The target is an N-acetyltransferase domain-containing protein.

Target sequence: MVIGCVEASHCSHALLAYHGGMAGSSLMVQTVRGTQVLPHLDAVAQLRISVFGAWPYLYQGDAAYERDYLAAYAASPDSVFVLARDGDAVIGASTGLPLLDDSDAFHAPFRAAGIDPAGVFYFGESVLLPAYRGQGIGHAFFDRREAHARALGRFASTAFCSVERAPDDPRQPADYRPNDAFWRKRGYAPQPGMRVHLQWAELQHGEIDHSLVVWTRALSQ

Starting minibinder sequence: MLTLKELAERLRERGVEILETESGRNLPLFKKSSAELSPEVQELKRQHIDAYWRKLPGDRSPRFQ

Computed backbone of the complex, before any changes:
Amino acid sequence: MVIGCVEASHCSHALLAYHGGMAGSSLMVQTVRGTQVLPHLDAVAQLRISVFGAWPYLYQGDAAYERDYLAAYAASPDSVFVLARDGDAVIGASTGLPLLDDSDAFHAPFRAAGIDPAGVFYFGESVLLPAYRGQGIGHAFFDRREAHARALGRFASTAFCSVERAPDDPRQPADYRPNDAFWRKRGYAPQPGMRVHLQWAELQHGEIDHSLVVWTRALSQ
Amino acid sequence: MLTLKELAERLRERGVEILETESGRNLPLFKKSSAELSPEVQELKRQHIDAYWRKLPGDRSPRFQ
């Protein structure tokens, strides 16, 4: 099954996401903005901890930190959250906000490259439980966030970051599939001269510095 | 340099609603995009964002698509 929505000419709300070929029938994609995510904050926090525990992030998560992180996104009036639901369960989430509302660590590489951060809509993450992958939800996450950013009318591009790992790192699972091909299919390109440096706790290694490459896409399309 | 609490109070004085998170942080809830805010409120917002992210426990969460 290739990723993608096989239905829809509607610009309707998130509840019209998937028909035909979808397991379980109750899968829905719901778009909410800003503080509308607050009832789902704990569920999104747990998804981030679960998904980012895997390669390539190996994140040892902390629920209190995750809630404060997501609260900052919820407080941004132009933020967007795309929730994938199976009935009442939130099984995936995807986030975005104006870059200026995120930390200066993410602004700095854009300014150094001569790109005004005010014109960038930033994608914080997409997380999806493994059992639900391969059904087009990843494409829906990008579609919904790009549509939201385009509708706001002031952004020239969307961007996100991806962690760099050595290609021969022995910790990489044998069955790991990089997301690079998917991101390129979405029209994103890596910007090798634009990097963000973040620190997070890795399982068994404590706090480790990480280098992330910025990926961007023009919204004129 | 103003503290997170002081920044939040200055924003509250200018009509910005303040949410107290479960960890006790003061988080302004902006109803307008930054471009629609006065220059004074834009600068307070910038300082608050910087202070908020700096005060998160040690680390940034990873970002993944």
């Amino acid at each position: 099954m290739v990723i993608g929505c096989v239905e829809a000419s509607h610009c309707s709300h998130a509840l019209l996401a998937y028909h035909g070929g979808m397991a379980g029938s109750s899968l829905m994609v719901q778009t909410v903005r800003g503080t509308q995510v607050l009832p789902h904050l704990d569920a999104v926090a747990q998804l981030r901890i679960s998904v980012f525990g895997a390669w390539p992030y190996l994140y040892q998560g902390d629920a209190a930190y995750e809630r404060d992180y997501l609260a900052a996104y919820a407080a941004s009036p132009d933020s967007v959250f795309v929730l994938a639901r199976d009935g009442d369960a939130v099984i995936g989430a995807s986030t975005g906000l104006p870059l200026l509302d995120d930390s200066d660590a993410f602004h700095a590489p854009f300014r150094a490259a001569g790109i005004d951060p005010a014109g960038v809509f930033y994608f914080g993450e997409s997380v999806l439980l493994p059992a639900y992958r391969g059904q087009g939800i990843g494409h829906a996450f990008f579609d919904r966030r790009e549509a939201h950013a385009r509708a706001l009318g002031r952004f020239a591009s969307t961007a996100f970051c991806s962690v760099e790992r050595a290609p021969d790192d022995p910790r990489q699972p044998a069955d790991y599939r990089p997301n690079d091909a998917f991101w390129r299919k979405r029209g994103y390109a890596p910007q090798p001269g634009m990097r963000v440096h973040l620190q997070w706790a890795e399982l068994q290694h404590g706090e480790i510095d990480h280098s992330l490459v910025v990926w961007t896409r023009a919204l004129s399309q | 340099m103003l503290t997170l609490k002081e920044l939040a109070e200055r924003l509250r004085e200018r009509g910005v609603e303040i949410l107290e998170t479960e960890s006790g942080r003061n988080l302004p809830l902006f109803k307008k995009s930054s471009a629609e805010l006065s220059p004074e409120v834009q600068e307070l917002k910038r300082q608050h964002i910087d202070a908020y992210w700096r005060k998160l426990p040690g680390d940034r969460s990873p970002r993944f698509q």

All structures and binding outcomes described here are computational predictions, not experimental measurements.

## Variant 1: Leu27Phe

In the starting design, which is the initial reference, Leu27 of the binder's second strand rests on target Ala71, Ala72 and Ala75. Compared with this reference, Leu27Phe produces looser predicted binding and is discarded. No reliable bound structure is obtained, but the aromatic ring may be too bulky for a close fit against the alanines.

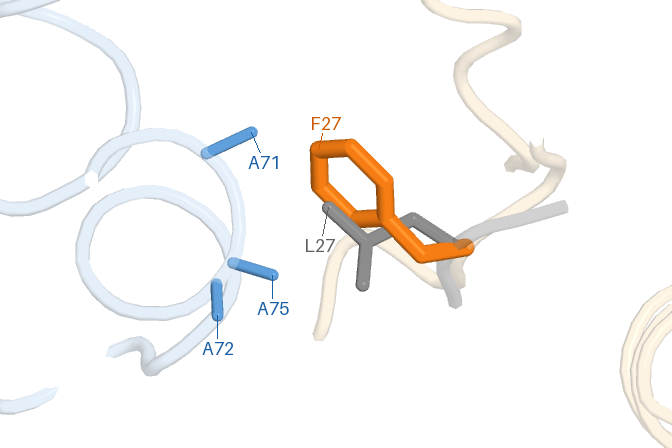
Leu27Phe, with the old side chain in gray, the new one in orange, and target Ala71, Ala72 and Ala75 in blue. Dashes in these pictures mark polar contacts in a single prediction; only those that persist from model to model count as bonds in the text.

## Variant 2: Lys31Gly/Arg60Phe

Both binder positions lie in loops: Lys31 grazes target Pro77, and the Arg60 backbone hydrogen-bonds to target Tyr65 and Gln199. Adding Lys31Gly/Arg60Phe is expected to leave binding about the same, so the reference stands. Gly31 still grazes the proline, while Phe60 lies against target Ala105 and Leu198. This nonpolar contact may offset the lost hydrogen bonds.

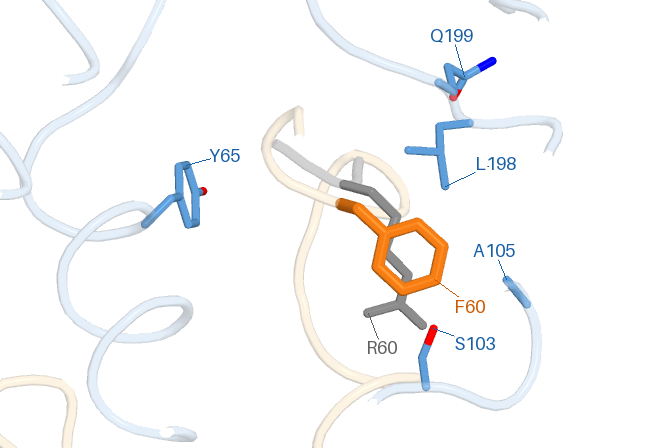
Arg60Phe with target Tyr65, Ala105, Leu198 and Gln199.

## Variant 3: Gln65Tyr

The binder's C-terminal Gln65 hydrogen-bonds to target Ser126, Arg145 and the Phe123 backbone, and contacts Glu125, Phe142, Phe160 and Trp183. Calculations indicate that Gln65Tyr is roughly neutral toward complex formation, and it is not retained. The tyrosine keeps that packing and the bond to target Arg145, and its backbone bonds to target Tyr57. This aromatic pocket apparently accepts either polar-tipped side chain.

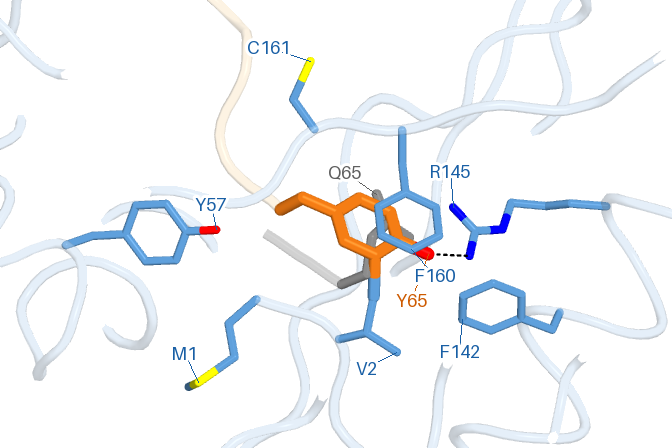
Gln65Tyr with target Tyr57, Phe142, Arg145 and Phe160.

## Variant 4: Phe30Ile/Ser61Glu/Arg63Ile

Among these binder loop residues, Phe30 contacts target Pro77, Ser61 hydrogen-bonds to target Arg48 and Glu66, and Arg63 pairs with target Asp102 while lying against Tyr69 and Phe106. The net prediction for Phe30Ile/Ser61Glu/Arg63Ile is poorer binding, and the set is dropped. The binder cannot be placed with confidence. Loss of the salt bridge or repulsion from target Glu66 could contribute, but the effects are not separable.

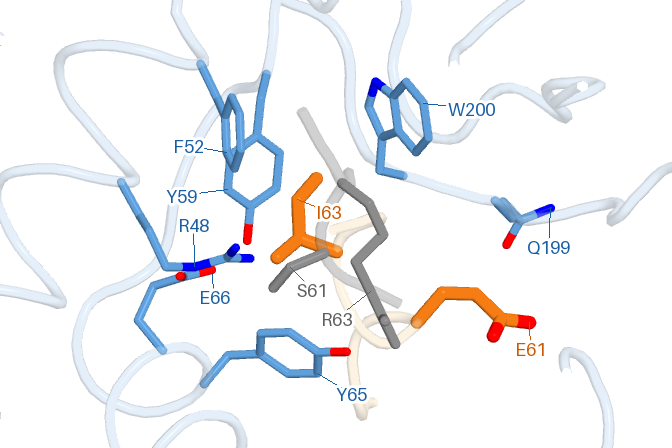
Arg63Ile and Ser61Glu superimposed on the reference pose, with target Arg48, Tyr65, Glu66 and Trp200.

## Variant 5: Ile49Leu/Pro57Met

Ile49, in the binder's second helix, contacts target Asp101, and Pro57, in the following loop, contacts target Tyr65. When Ile49Leu/Pro57Met is set against the reference, its predicted binding is superior, and it becomes the new reference. Leu49 keeps the aspartate contact, whereas Met57 reaches target Leu198. A better-fitting helix or a less constrained loop may be responsible; neither substitution is tested alone.

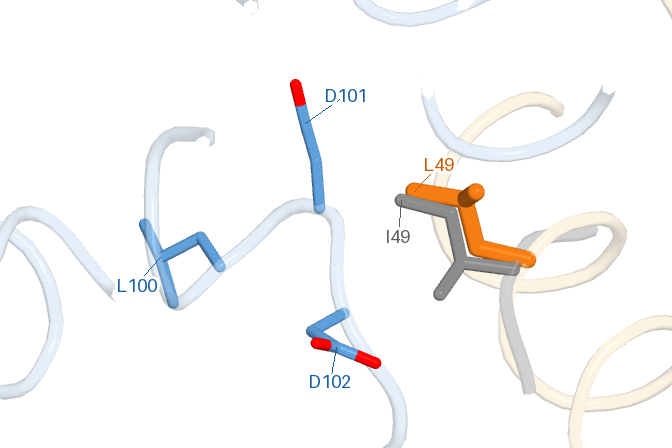
Ile49Leu with target Leu100, Asp101 and Asp102.

## Variant 6: Asp50Lys

Binder Asp50, in the second helix, has no persistent contact with the target. With Asp50Lys in place, the binder is predicted to bind much more tightly, and the substitution is carried forward. Lys50 only brushes target Asp104, while contacts shift elsewhere: binder Pro28 gains target Ala75, and binder Met57 leaves target Leu198. The likely cause is electrostatic, since a positive charge replaces a negative one near the target's acidic Asp101, Asp102 and Asp104.

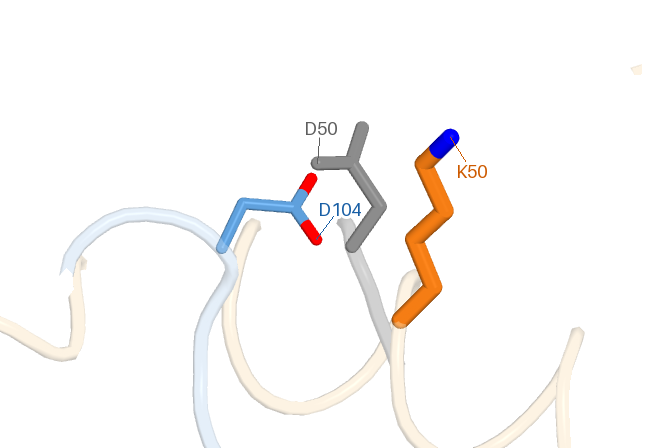
Asp50Lys with target Asp104.

## Variant 7: Arg25Phe/Arg60Lys

Binder Arg25, in the second strand, forms a salt bridge with target Asp68, and binder Arg60 now forms one with target Glu207. Relative to the reference, Arg25Phe/Arg60Lys produces essentially equivalent computed binding and is not kept. Both bridges disappear, although Phe25 still contacts target Asp68 and Lys60 adds a backbone hydrogen bond to target Tyr65. Neither ion pair seems essential in this background.

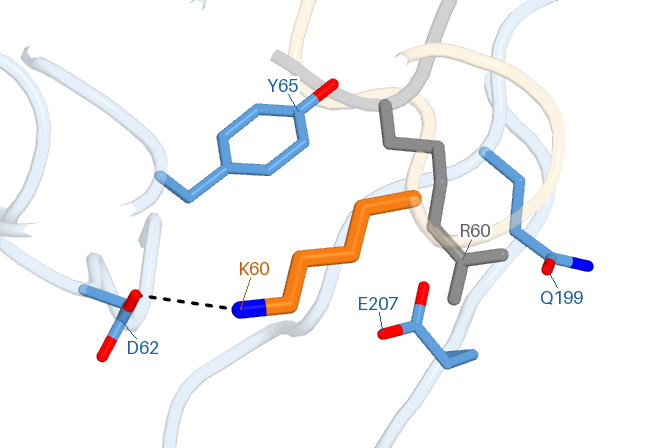
Arg60Lys with target Tyr65, Gln199 and Glu207.

## Variant 8: Leu49Phe/Pro62Ala

The binder's helical Leu49 touches target Ala75, Ser76 and Asp101, while Pro62, in the C-terminal loop, nestles among target Phe52, Tyr57, Tyr59 and Trp200. Adding Leu49Phe/Pro62Ala is expected to make binding much weaker, and the pair is rejected. No dependable complex emerges. Alanine probably underfills the aromatic cluster that suits the proline ring, and phenylalanine may crowd the helix contact.

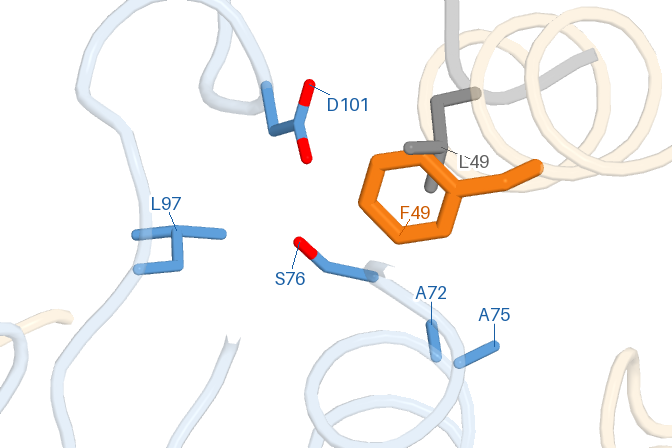
Leu49Phe with target Ala72, Ala75, Ser76 and Asp101.

## Variant 9: Phe30Trp

Binder loop residue Phe30 lies against target Ala75 and Pro77. By calculation, Phe30Trp neither favors nor disfavors complex formation appreciably, leaving the reference unchanged. Trp30 preserves this packing and hydrogen-bonds to the target Ala75 backbone, while binder Asp59 and Arg60 lose polar contacts. The site appears to have room for a larger ring, without net benefit.

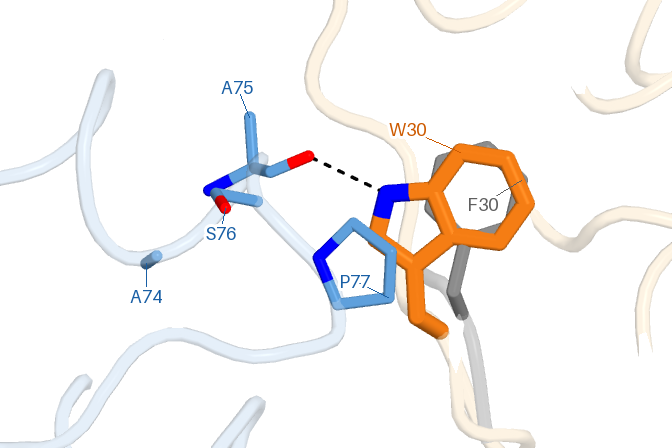
Phe30Trp with target Ala74, Ala75, Ser76 and Pro77.

## Variant 10: Leu27His/Met57Lys/Ser61Met

In the binder, Leu27 covers target Ala71 and Ala75, Met57 has no stable partner, and Ser61 hydrogen-bonds to target Arg48 and Glu66. The overall prediction for Leu27His/Met57Lys/Ser61Met is far poorer binding, so the reference is kept. His27 retains only target Ala71, Lys57 remains unengaged, and Met61 lies against target Tyr65, Glu66 and Tyr69 without the serine's hydrogen bonds. Losing those bonds and some hydrophobic cover of the alanines plausibly explains the decline.

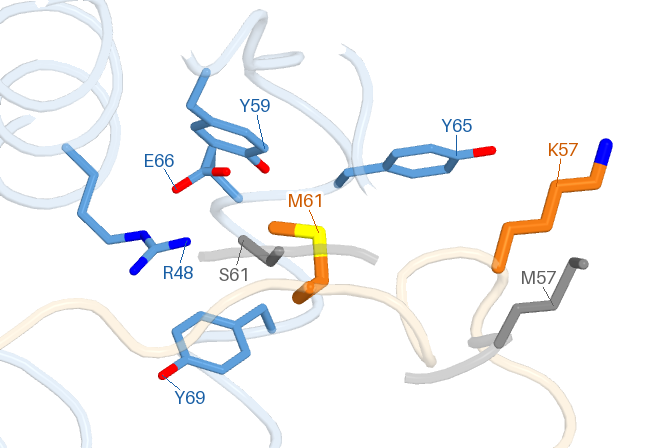
Ser61Met and Met57Lys with target Arg48, Tyr65, Glu66 and Tyr69.

## Variant 11: Ser34His/Met57Asp/Phe64Asp

In the binder's loops, the Ser34 backbone bonds to target Asp78, Met57 is unengaged, and Phe64 contacts target Phe52, Pro56, Tyr57 and Trp183. Set against the reference, Ser34His/Met57Asp/Phe64Asp shows superior modelled binding and replaces it.

His34 adds contact with target Arg154, and the Asp57 backbone bonds to target Tyr65. Asp64 keeps a backbone bond to target Ser126 and gains hydrogen bonds to target Tyr57, Ser162 and the Val163 backbone. A carboxylate may satisfy polar groups that a phenyl ring cannot, although the gain cannot be assigned to one substitution.

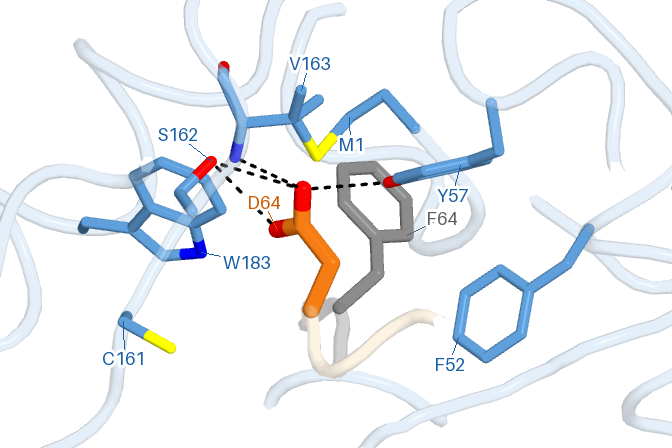
Phe64Asp with target Phe52, Tyr57, Ser162, Val163 and Trp183.

## Variant 12: Arg60Lys/Ser61His/Asp64Phe

Along the binder's C-terminal loop, Arg60 pairs with target Glu207, Ser61 bonds to target Arg48, and Asp64 bonds to target Tyr57, Ser162 and Val163. Once Arg60Lys/Ser61His/Asp64Phe is introduced, the binder is predicted to bind far more loosely, and the set is discarded. These polar interactions give way to packing: Lys60 on target Gln199, His61 on target Tyr65, and Phe64 among its former aromatic neighbors. Because lysine at position 60 is tolerated in variant 7, the other two substitutions are the likelier causes.

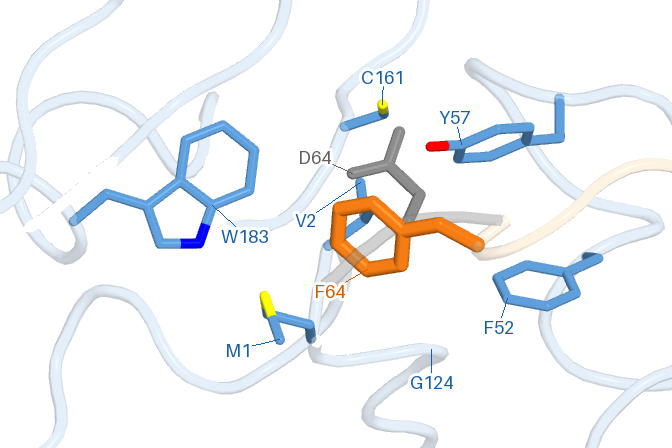
Asp64Phe with target Phe52, Tyr57 and Trp183.

## Variant 13: Arg60His

Binder Arg60 leans on target Tyr65 as well as pairing with target Glu207. Compared with the reference, Arg60His produces looser predicted binding and is not adopted. His60 stays against the tyrosine but forms no salt bridge, and contacts lapse between binder Leu29 and target Leu38 and between binder Gln65 and target Asn179. Variants 2 and 7 lack the bridge without penalty, so its loss is an incomplete explanation; the wider shifts may matter.

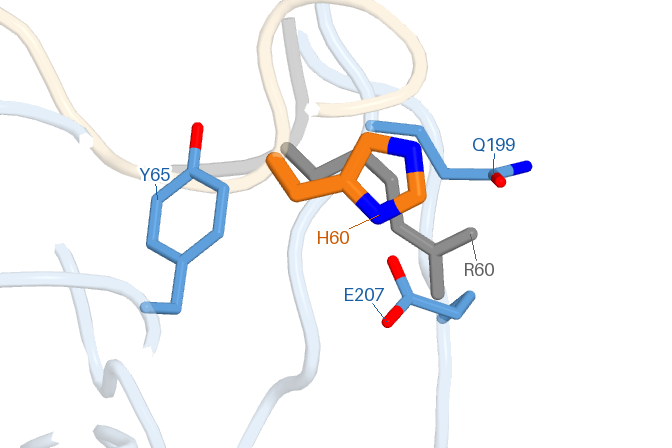
Arg60His with target Tyr65, Gln199 and Glu207.

## Variant 14: Lys32Pro

Binder loop residue Lys32 makes only glancing contact with target Pro77. Adding Lys32Pro is expected to weaken binding greatly, so the reference stands. No bound arrangement is confidently predicted, and so slight a contact does not explain the result. Proline restricts backbone geometry and may distort the loop.

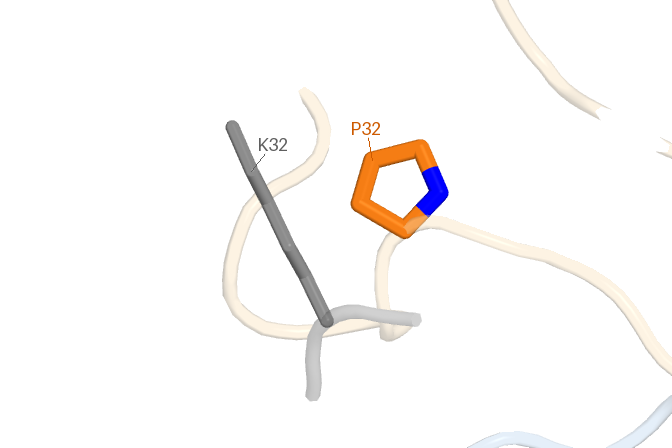
Lys32Pro superimposed on the reference pose, with no target residue near enough to be shown.

## Variant 15: Ser33Pro/Asp57Gly

In the binder's loops, Ser33 skims target Pro77 and Asp78, and the Asp57 backbone bonds to target Tyr65. Calculations indicate that Ser33Pro/Asp57Gly is approximately neutral toward complex formation, and it is not carried forward. Pro33 remains peripheral, and Gly57 has no lasting contact. Proline tolerance thus seems to differ between adjacent positions, and the Asp57 side chain appears dispensable.

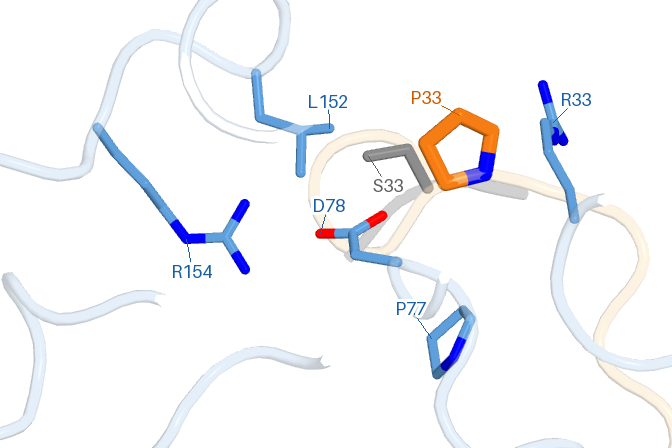
Ser33Pro with target Pro77, Asp78 and Arg154.

## Variant 16: Lys32Glu/Ser61Pro

Binder Lys32 sits at the edge of target Pro77, while binder Ser61 bonds to target Arg48 and contacts Tyr59 and Tyr65. For Lys32Glu/Ser61Pro, the computed result is much poorer binding, and the pair is dropped. Glu32 finds no steady partner, and Pro61 touches target Tyr65 and Tyr69 without bonding to Arg48. The missing hydroxyl and stiffer backbone may disturb the C-terminal loop, though the charge reversal could also contribute.

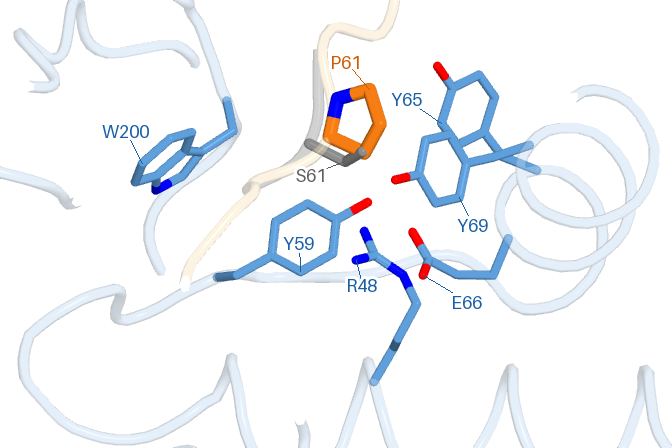
Ser61Pro with target Arg48, Tyr59, Tyr65 and Tyr69.

## Variant 17: Leu49His/Arg63Trp

Binder Leu49 contacts target Asp101, and binder Arg63 pairs with target Asp102 while resting against Tyr69, Phe106 and Leu198. Against the reference, the predicted binding of Leu49His/Arg63Trp is markedly inferior, and the variant is rejected. Its position on the target is uncertain. Tryptophan cannot form the salt bridge and may fit poorly in place of a flexible chain, while histidine may pack less well than leucine.

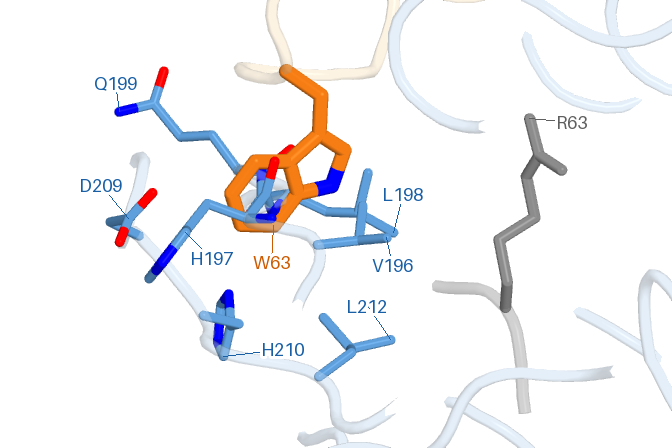
Arg63Trp superimposed on the reference pose, with target His197, Leu198, Gln199 and Leu212.

## Variant 18: Trp53Leu/Leu56Gly

In the binder's second helix, Trp53 contacts target Tyr69, Ala72, Asp102 and Ser103 and bonds to the Asp101 backbone; binder Leu56 covers target Tyr65, Asp68 and Tyr69. With Trp53Leu/Leu56Gly, the binder is predicted to bind far more loosely, and the reference is retained. Leu53 reaches only target Asp102 and Ser103, and Gly56 makes no sustained contact. The smaller residues probably leave the target helix poorly covered, and glycine may also destabilize the binder helix.

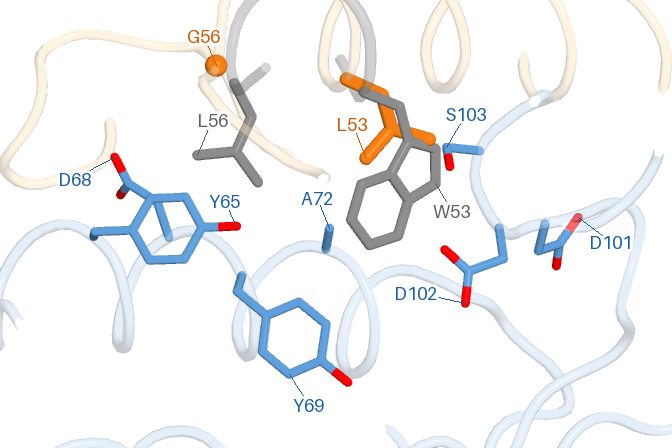
Trp53Leu and Leu56Gly with target Tyr65, Asp68, Tyr69, Ala72 and Asp102.

## Best design and target preferences

Variant 11 is the best design overall, with a confidently modelled interface and much stronger predicted binding than the start. It differs from the start by Ser34His/Ile49Leu/Asp50Lys/Pro57Asp/Phe64Asp.

Final sequence: MLTLKELAERLRERGVEILETESGRNLPLFKKSHAELSPEVQELKRQHLKAYWRKLDGDRSPRDQ

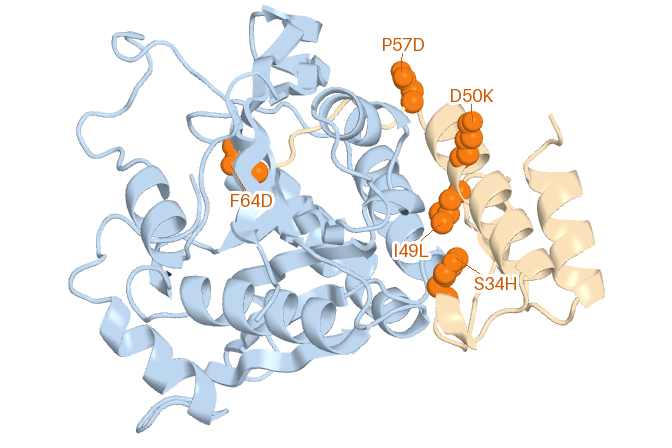
The final complex, with the target in pale blue, the binder in pale orange and side chains differing from the start as orange spheres.

The predictions favor a binder whose C-terminal loop matches both the aromatic and the polar groups of the target. This means a small hydroxyl residue at position 61 for target Arg48, proline at 62 for the aromatic cluster, arginine at 63 for target Asp102, aspartate at 64 for target Tyr57 and Ser162, and glutamine or tyrosine at 65. The preferences at 61 to 64 are inferred from combined substitutions.

On the binder's second helix, the predictions favor Leu49 and the large hydrophobic Trp53 and Leu56, also judged only in combination. The clearest single gain comes from positive charge at position 50; in the final model, binder Lys50 and Arg54 both pair with target Asp104. Leucine at binder position 27 suits the target's alanine patch, and phenylalanine or tryptophan serves at 30. Positions 25, 31, 33 and 57 appear permissive.

In the binder, the predictions disfavor phenylalanine at 27, proline at 32, aspartate at 50 and histidine at 60, as well as combinations that replace Ser61, Pro62 or Arg63 or shrink Trp53 and Leu56.